Side-chain preferences of a minibinder for a bacterial phosphatase-like domain

The surface covered by the binder runs from strands near the target's N-terminus, across one face of a helix, to a pair of loops. It belongs to a beta-lactamase hydrolase-like, phosphatase-like domain-containing protein from Pseudomonadota, and the 92-residue minibinder meets it mainly with its first two helices. All structures and binding effects described here are computed, and none has been measured.

Target sequence: MSIRQLSNEVAVCGQISPDDLEAIAELGFKTIVNNRPDHEVGAQLAHAVIEAKAKSLGLAIHYLPMEVGQPPSEILLEDFKRILDAAEKPVLAYCRSGNRSGQIYMGACALK

Starting binder: MRSPYEEFLEVLNEIYRRAARRLNPRERRFFYSVPDDFFAYFMEVAEDPRKLREMRRFVRRERRRAGGNRRLFDRMAEEIVRRAREILRRHQ

Each candidate is made from, and compared with, the parent sequence, meaning the best design up to that point.

1. Carrying N to E at position 13, A to S at position 40 and M to Q at position 43, the modelled complex appears far less stable than the starting one. Binder N13 and A40 only graze the target, whereas M43 lies against target R4. The candidate cannot be placed reliably, no single swap can be blamed, and the starting design is retained.

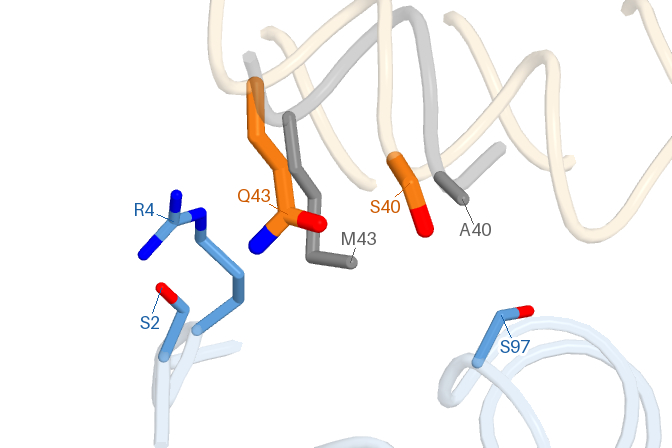
M to Q at position 43 and A to S at position 40 near target S2, R4 and S97, with old side chains gray, new ones orange and target residues blue. The close-ups each come from a single predicted structure, whose polar contacts are dashed; the text follows the consensus of the predictions, so the two can differ.

2. When introduced together, N to M at position 13 and Y to W at position 32 greatly improve predicted binding. Where N13 merely brushes target Q103, M13 rests on both P71 and Q103. W32 keeps the tyrosine's contacts with target G69 and Q70, gives up P71, and adds M66, V68 and R100. Binder Y16 also gains a hydrogen bond to the backbone of target G69, although binder D36 loses its salt bridge to target R100. Broader nonpolar coverage of the loop probably explains the gain, and both swaps enter the parent sequence.

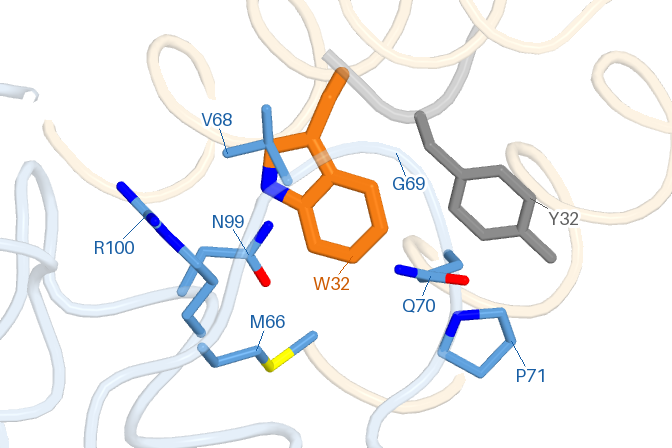
Y to W at position 32, with target M66, V68, G69, Q70, P71 and R100.

3. Introduced into the parent sequence, R to P at position 21 produces a large loss in predicted binding. Neither residue has a lasting target contact, but binder Y16 and R17 lose their packing against target G69 and P71. Proline lacks a backbone amide hydrogen and may distort the first helix, which carries both.

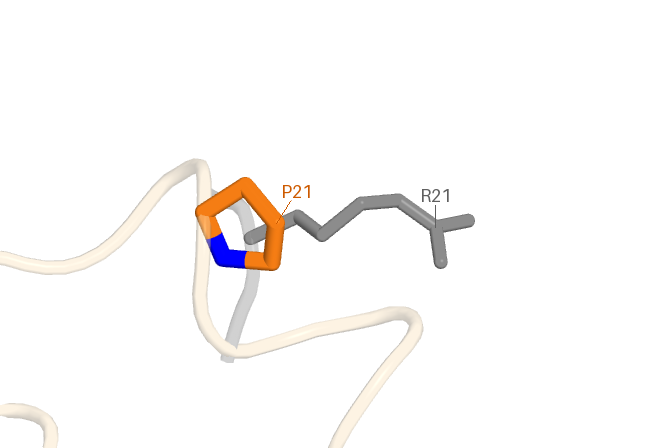
R to P at position 21, with no target residue near enough to draw.

4. The swap of F to Y at position 39 sharply reduces predicted affinity. The ring still meets target G98 and N99 but loses V12. A hydroxyl is costly to bury without a partner, which may make tyrosine a poor match for this nonpolar spot.

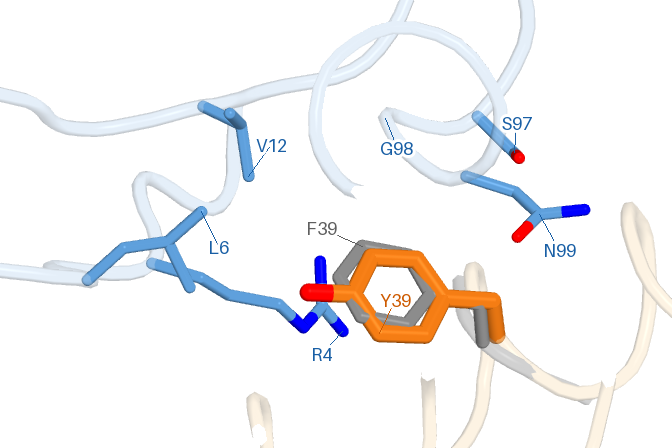
F to Y at position 39, with target L6, V12, G98 and N99.

5. With D to W at position 36, the modelled complex appears much less stable than that of the parent sequence. The aspartate forms a salt bridge with target R96, a hydrogen bond to N99 and a backbone hydrogen bond to S97. With tryptophan no dependable arrangement emerges, plausibly because a bulky, uncharged ring cannot serve this polar, basic site.

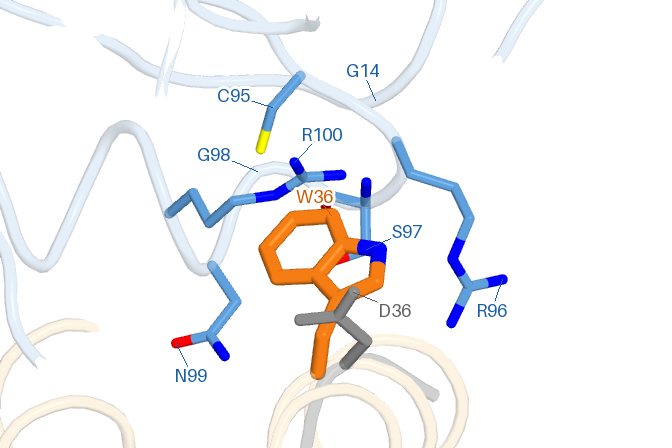
D to W at position 36, overlaid on the parent pose beside target R96, S97, N99 and R100.

6. In this binder, L to H at position 12, M to N at position 13 and D to W at position 37 severely impair predicted binding. H12 and N13 gain hydrogen bonds to target N99 and Q103, respectively. However, the methionine's packing on target P71 disappears, as do the salt bridge from binder D37 to target R96 and the hydrogen bond from binder D36 to target N99. The new polar contacts seem not to repay these losses.

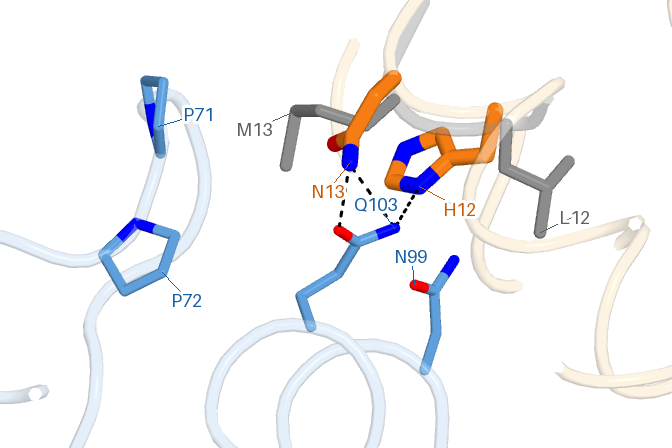
M to N at position 13 and L to H at position 12, with target P71, N99 and Q103.

7. Made in the parent sequence, Y to F at position 16 and E to D at position 47 produce a large loss in computed binding. Without the hydroxyl, F16 cannot hydrogen-bond to the backbone of target G69, and neighbouring contacts with target M66, V68 and P71 also lapse. D47 gains a salt bridge to target R4, so the loosened loop is the likelier cause.

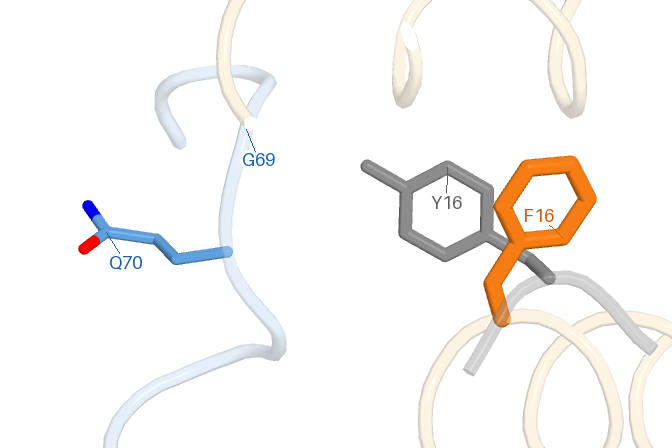
Y to F at position 16, with target G69 and Q70.

8. The paired swaps of L to A at position 9 and R to M at position 17 strongly reduce predicted affinity. L9 nestles among target L6, N99, G102, Q103 and M106, while R17 leans on target P71. The candidate has no well-defined placement. Alanine probably leaves a gap against the target helix, though its effect is not isolated.

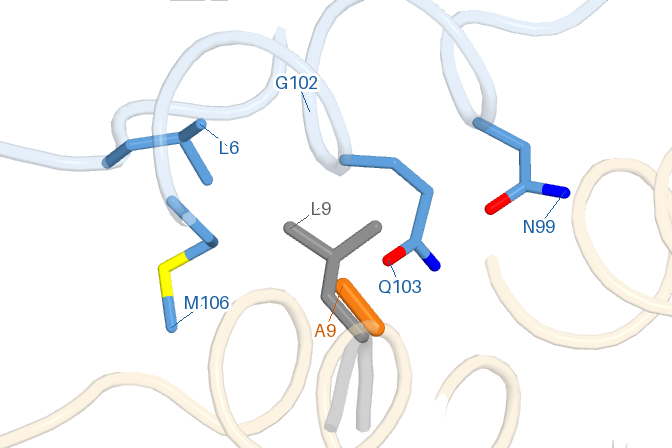
L to A at position 9, overlaid on the parent pose among target L6, N99, G102, Q103 and M106.

9. Carrying M to F at position 13, the modelled complex appears far less stable. Phenylalanine reaches target P71 and Q103 just as methionine does, so its own contacts do not explain the result. Binder R17 does lose target P71, hinting that the rigid ring disturbs its neighbours.

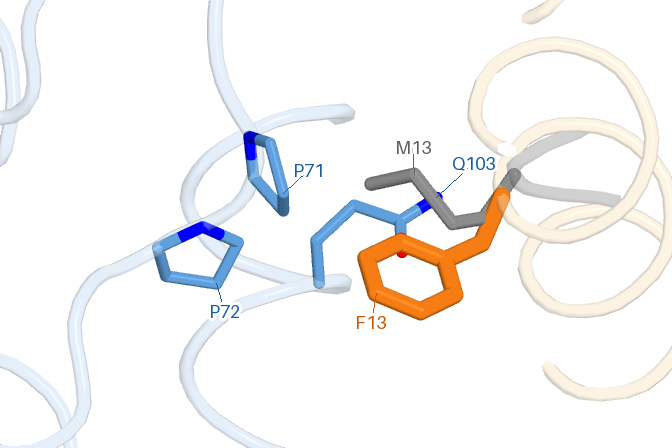
M to F at position 13, with target P71, P72 and Q103.

10. When introduced into this binder, A to Q at position 40 greatly impairs predicted binding. Both residues only skim target S97; the alanine's faint touch on target R4 goes, and binder E6 loses target L6. There may be little room for a longer side chain, but these modest changes leave the size of the loss unexplained.

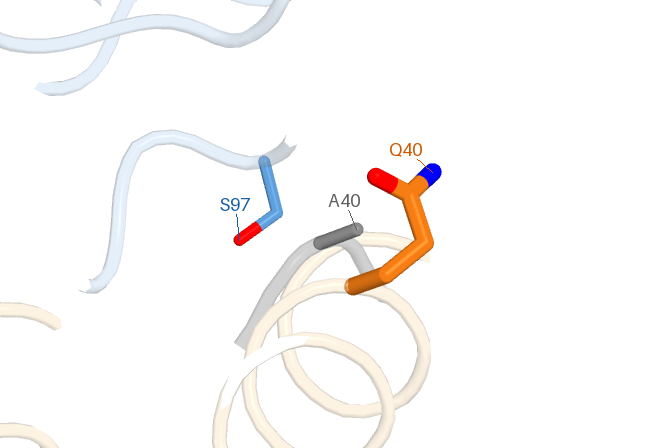
A to Q at position 40, with target S97.

11. Introduced into the parent sequence, W to E at position 32 produces a steep loss in predicted binding. The tryptophan spans target M66, V68, G69, Q70 and R100, and without it the binder finds no convincing position. Glutamate could in principle pair with the arginine, but a broad aromatic face appears to matter more.

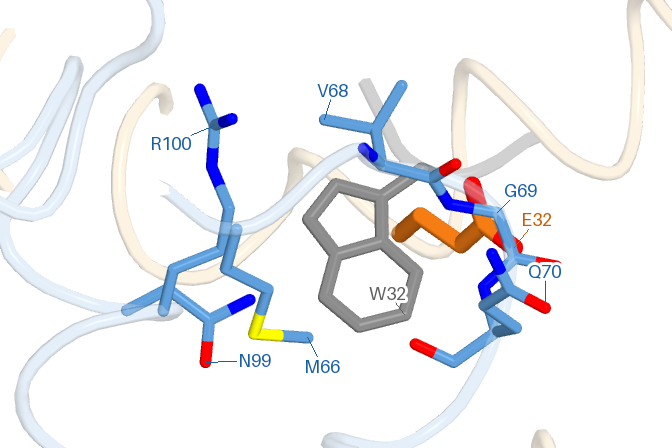
W to E at position 32, overlaid on the parent pose beside target M66, V68, G69, Q70 and R100.

12. The swaps of Y to W at position 5 and F to A at position 39 greatly reduce expected affinity. Y5 lies along target R4 and hydrogen-bonds to it, while F39 covers target V12, G98 and N99. The candidate's placement is uncertain, and losing either the hydroxyl or the phenyl ring could be responsible.

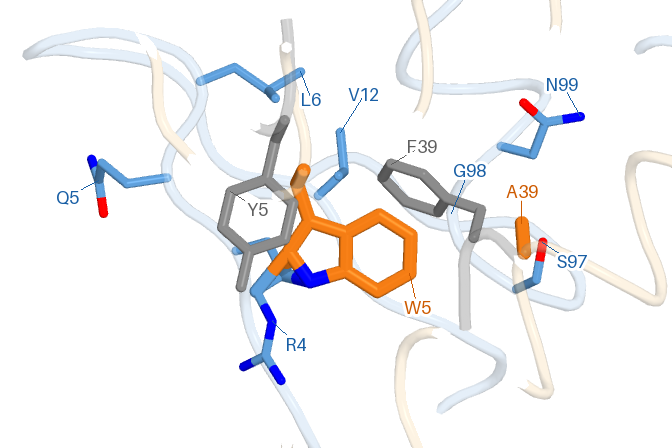
F to A at position 39 and Y to W at position 5, with target R4, V12, G98 and N99.

13. With L to H at position 9, L to Q at position 12 and F to I at position 39, the modelled complex appears much less stable and has no reliable geometry. In the parent sequence, L9 and F39 both pack beside target N99, which L12 touches lightly. Two polar replacements and a smaller, branched one probably break up this hydrophobic group.

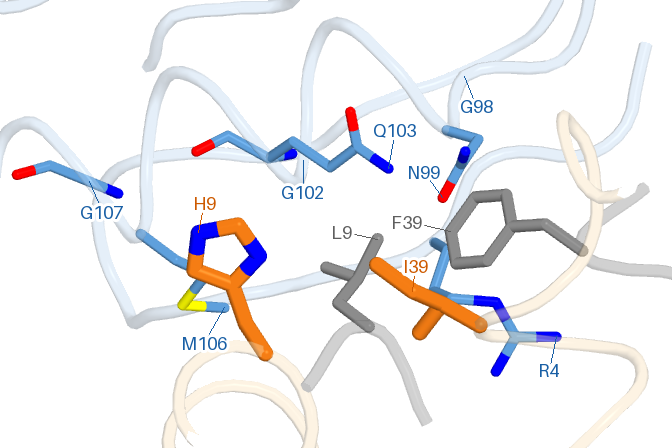
L to H at position 9 and F to I at position 39, with target G98, N99, G102, Q103 and M106.

14. On its own, L to Y at position 9 severely impairs predicted binding. Of the leucine's target partners, tyrosine keeps only M106, moving along the helix to G107 and A110. The binder shifts, with M13 losing target Q103 and Y16 losing target G69. The ring seems too large for the space that leucine fills.

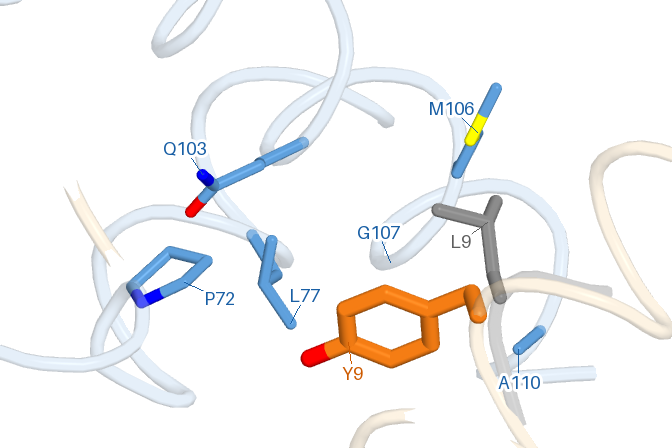
L to Y at position 9, with the parent overlaid on the candidate's pose near target Q103, M106, G107 and A110.

15. Placed in the parent sequence, Y to Q at position 5, D to L at position 36 and F to D at position 39 produce a large loss in computed binding. No trustworthy arrangement results. The swaps remove the ring on target R4, withdraw the charge facing target R96 and put a carboxylate where a ring covered target V12, any of which could contribute.

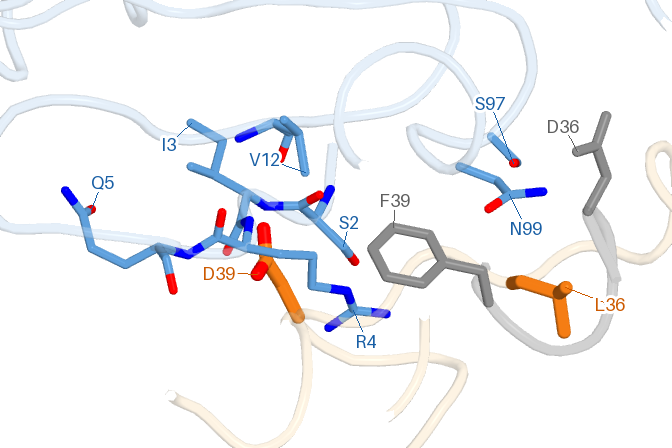
F to D at position 39 and D to L at position 36, overlaid on the parent pose near target R4, V12, S97 and N99.

16. The swaps of S to T at position 3, V to A at position 45 and E to D at position 47 enhance predicted affinity. Binder position 3 still only brushes target Q5 and L6, and position 45 has no persistent contact. D47, unlike the glutamate, forms a salt bridge with target R4, and binder D36 regains its bridge to target R100. These charge pairs may explain the gain, though D47 is never tested alone and does not rescue candidate 7. All three swaps are carried forward.

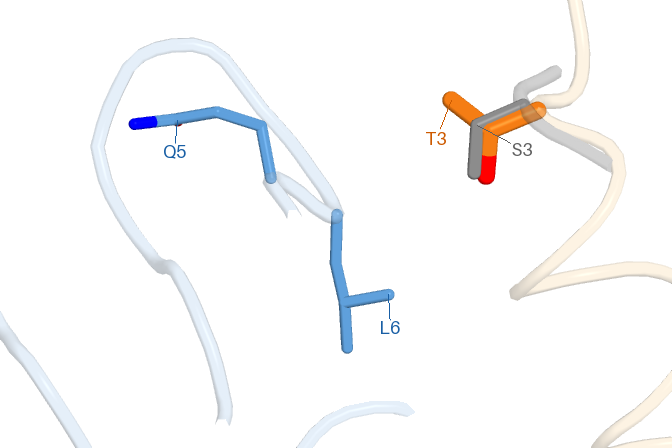
S to T at position 3, with target Q5 and L6.

17. Carrying P to N at position 35, the modelled complex appears more stable, and this candidate becomes the parent sequence. Either residue only grazes target N99, but binder W32 now reaches target Q103 and binder S33 gains a backbone hydrogen bond to target R96. Removing proline may let the second helix settle more closely against the target.

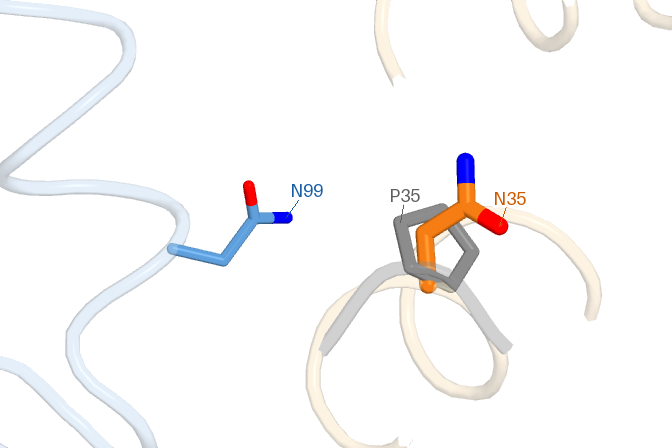
P to N at position 35, with target N99.

18. When introduced into this binder, S to D at position 33 has essentially no effect on predicted binding. The hydrogen bond to target R96 persists, presumably because it uses the backbone, and the added charge forms no salt bridge. The parent sequence keeps serine.

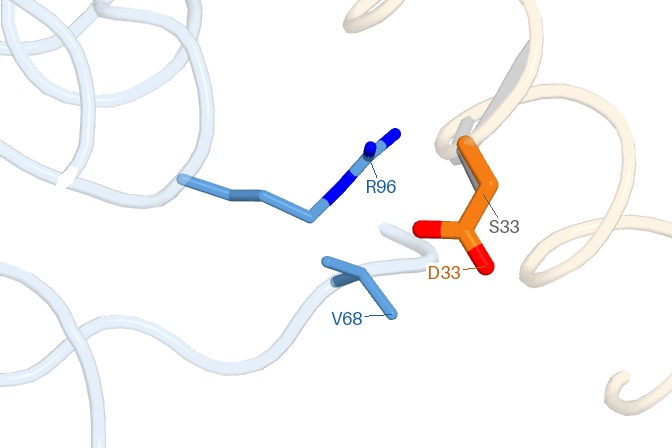
S to D at position 33, with target V68 and R96.

19. Introduced into the parent sequence, Y to W at position 5, M to L at position 13 and D to F at position 36 produce a large loss in predicted binding. The binder sits differently: W5 loses the hydrogen bond to target R4, and L13 leaves target P71 and Q103. F36 abandons the aspartate's polar partners for target P71, P72, Q103, M106 and G107, and this packing apparently cannot replace the original network.

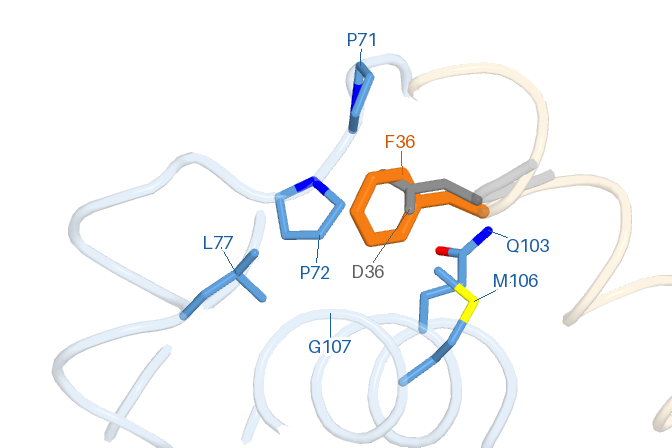
D to F at position 36, with the parent overlaid on the candidate's pose near target P71, P72, Q103 and M106.

The best design is candidate 17, which is predicted to bind far better than the start. It differs by T3, M13, W32, N35, A45 and D47.

Final binder: MRTPYEEFLEVLMEIYRRAARRLNPRERRFFWSVNDDFFAYFMEAADDPRKLREMRRFVRRERRRAGGNRRLFDRMAEEIVRRAREILRRHQ

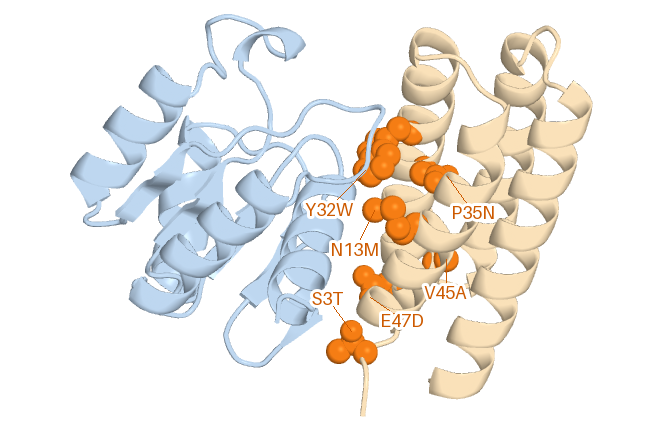
The final complex, with the target pale blue, the binder pale orange and side chains that differ from the start as orange spheres.

Against this target, the predictions favor closely fitted hydrophobic side chains beside acidic ones. On the binder, that means leucine at position 9 against the target helix, phenylalanine at 39 over target V12, and methionine at 13 with tryptophan at 32 against the loop from target M66 to P71. Aspartate at 36 serves target R96, N99 and R100, and every candidate replacing it fares far worse. With less direct support, the predictions also favor aspartates at 37 and 47, facing target R96 and R4, and tyrosines at 5 and 16, hydrogen-bonding to target R4 and G69. They disfavor aromatic rings at binder positions 9, 13 and 36, an added hydroxyl at 39, glutamate at 32, glutamine in place of the small alanine at 40, and proline at helical positions 21 and 35.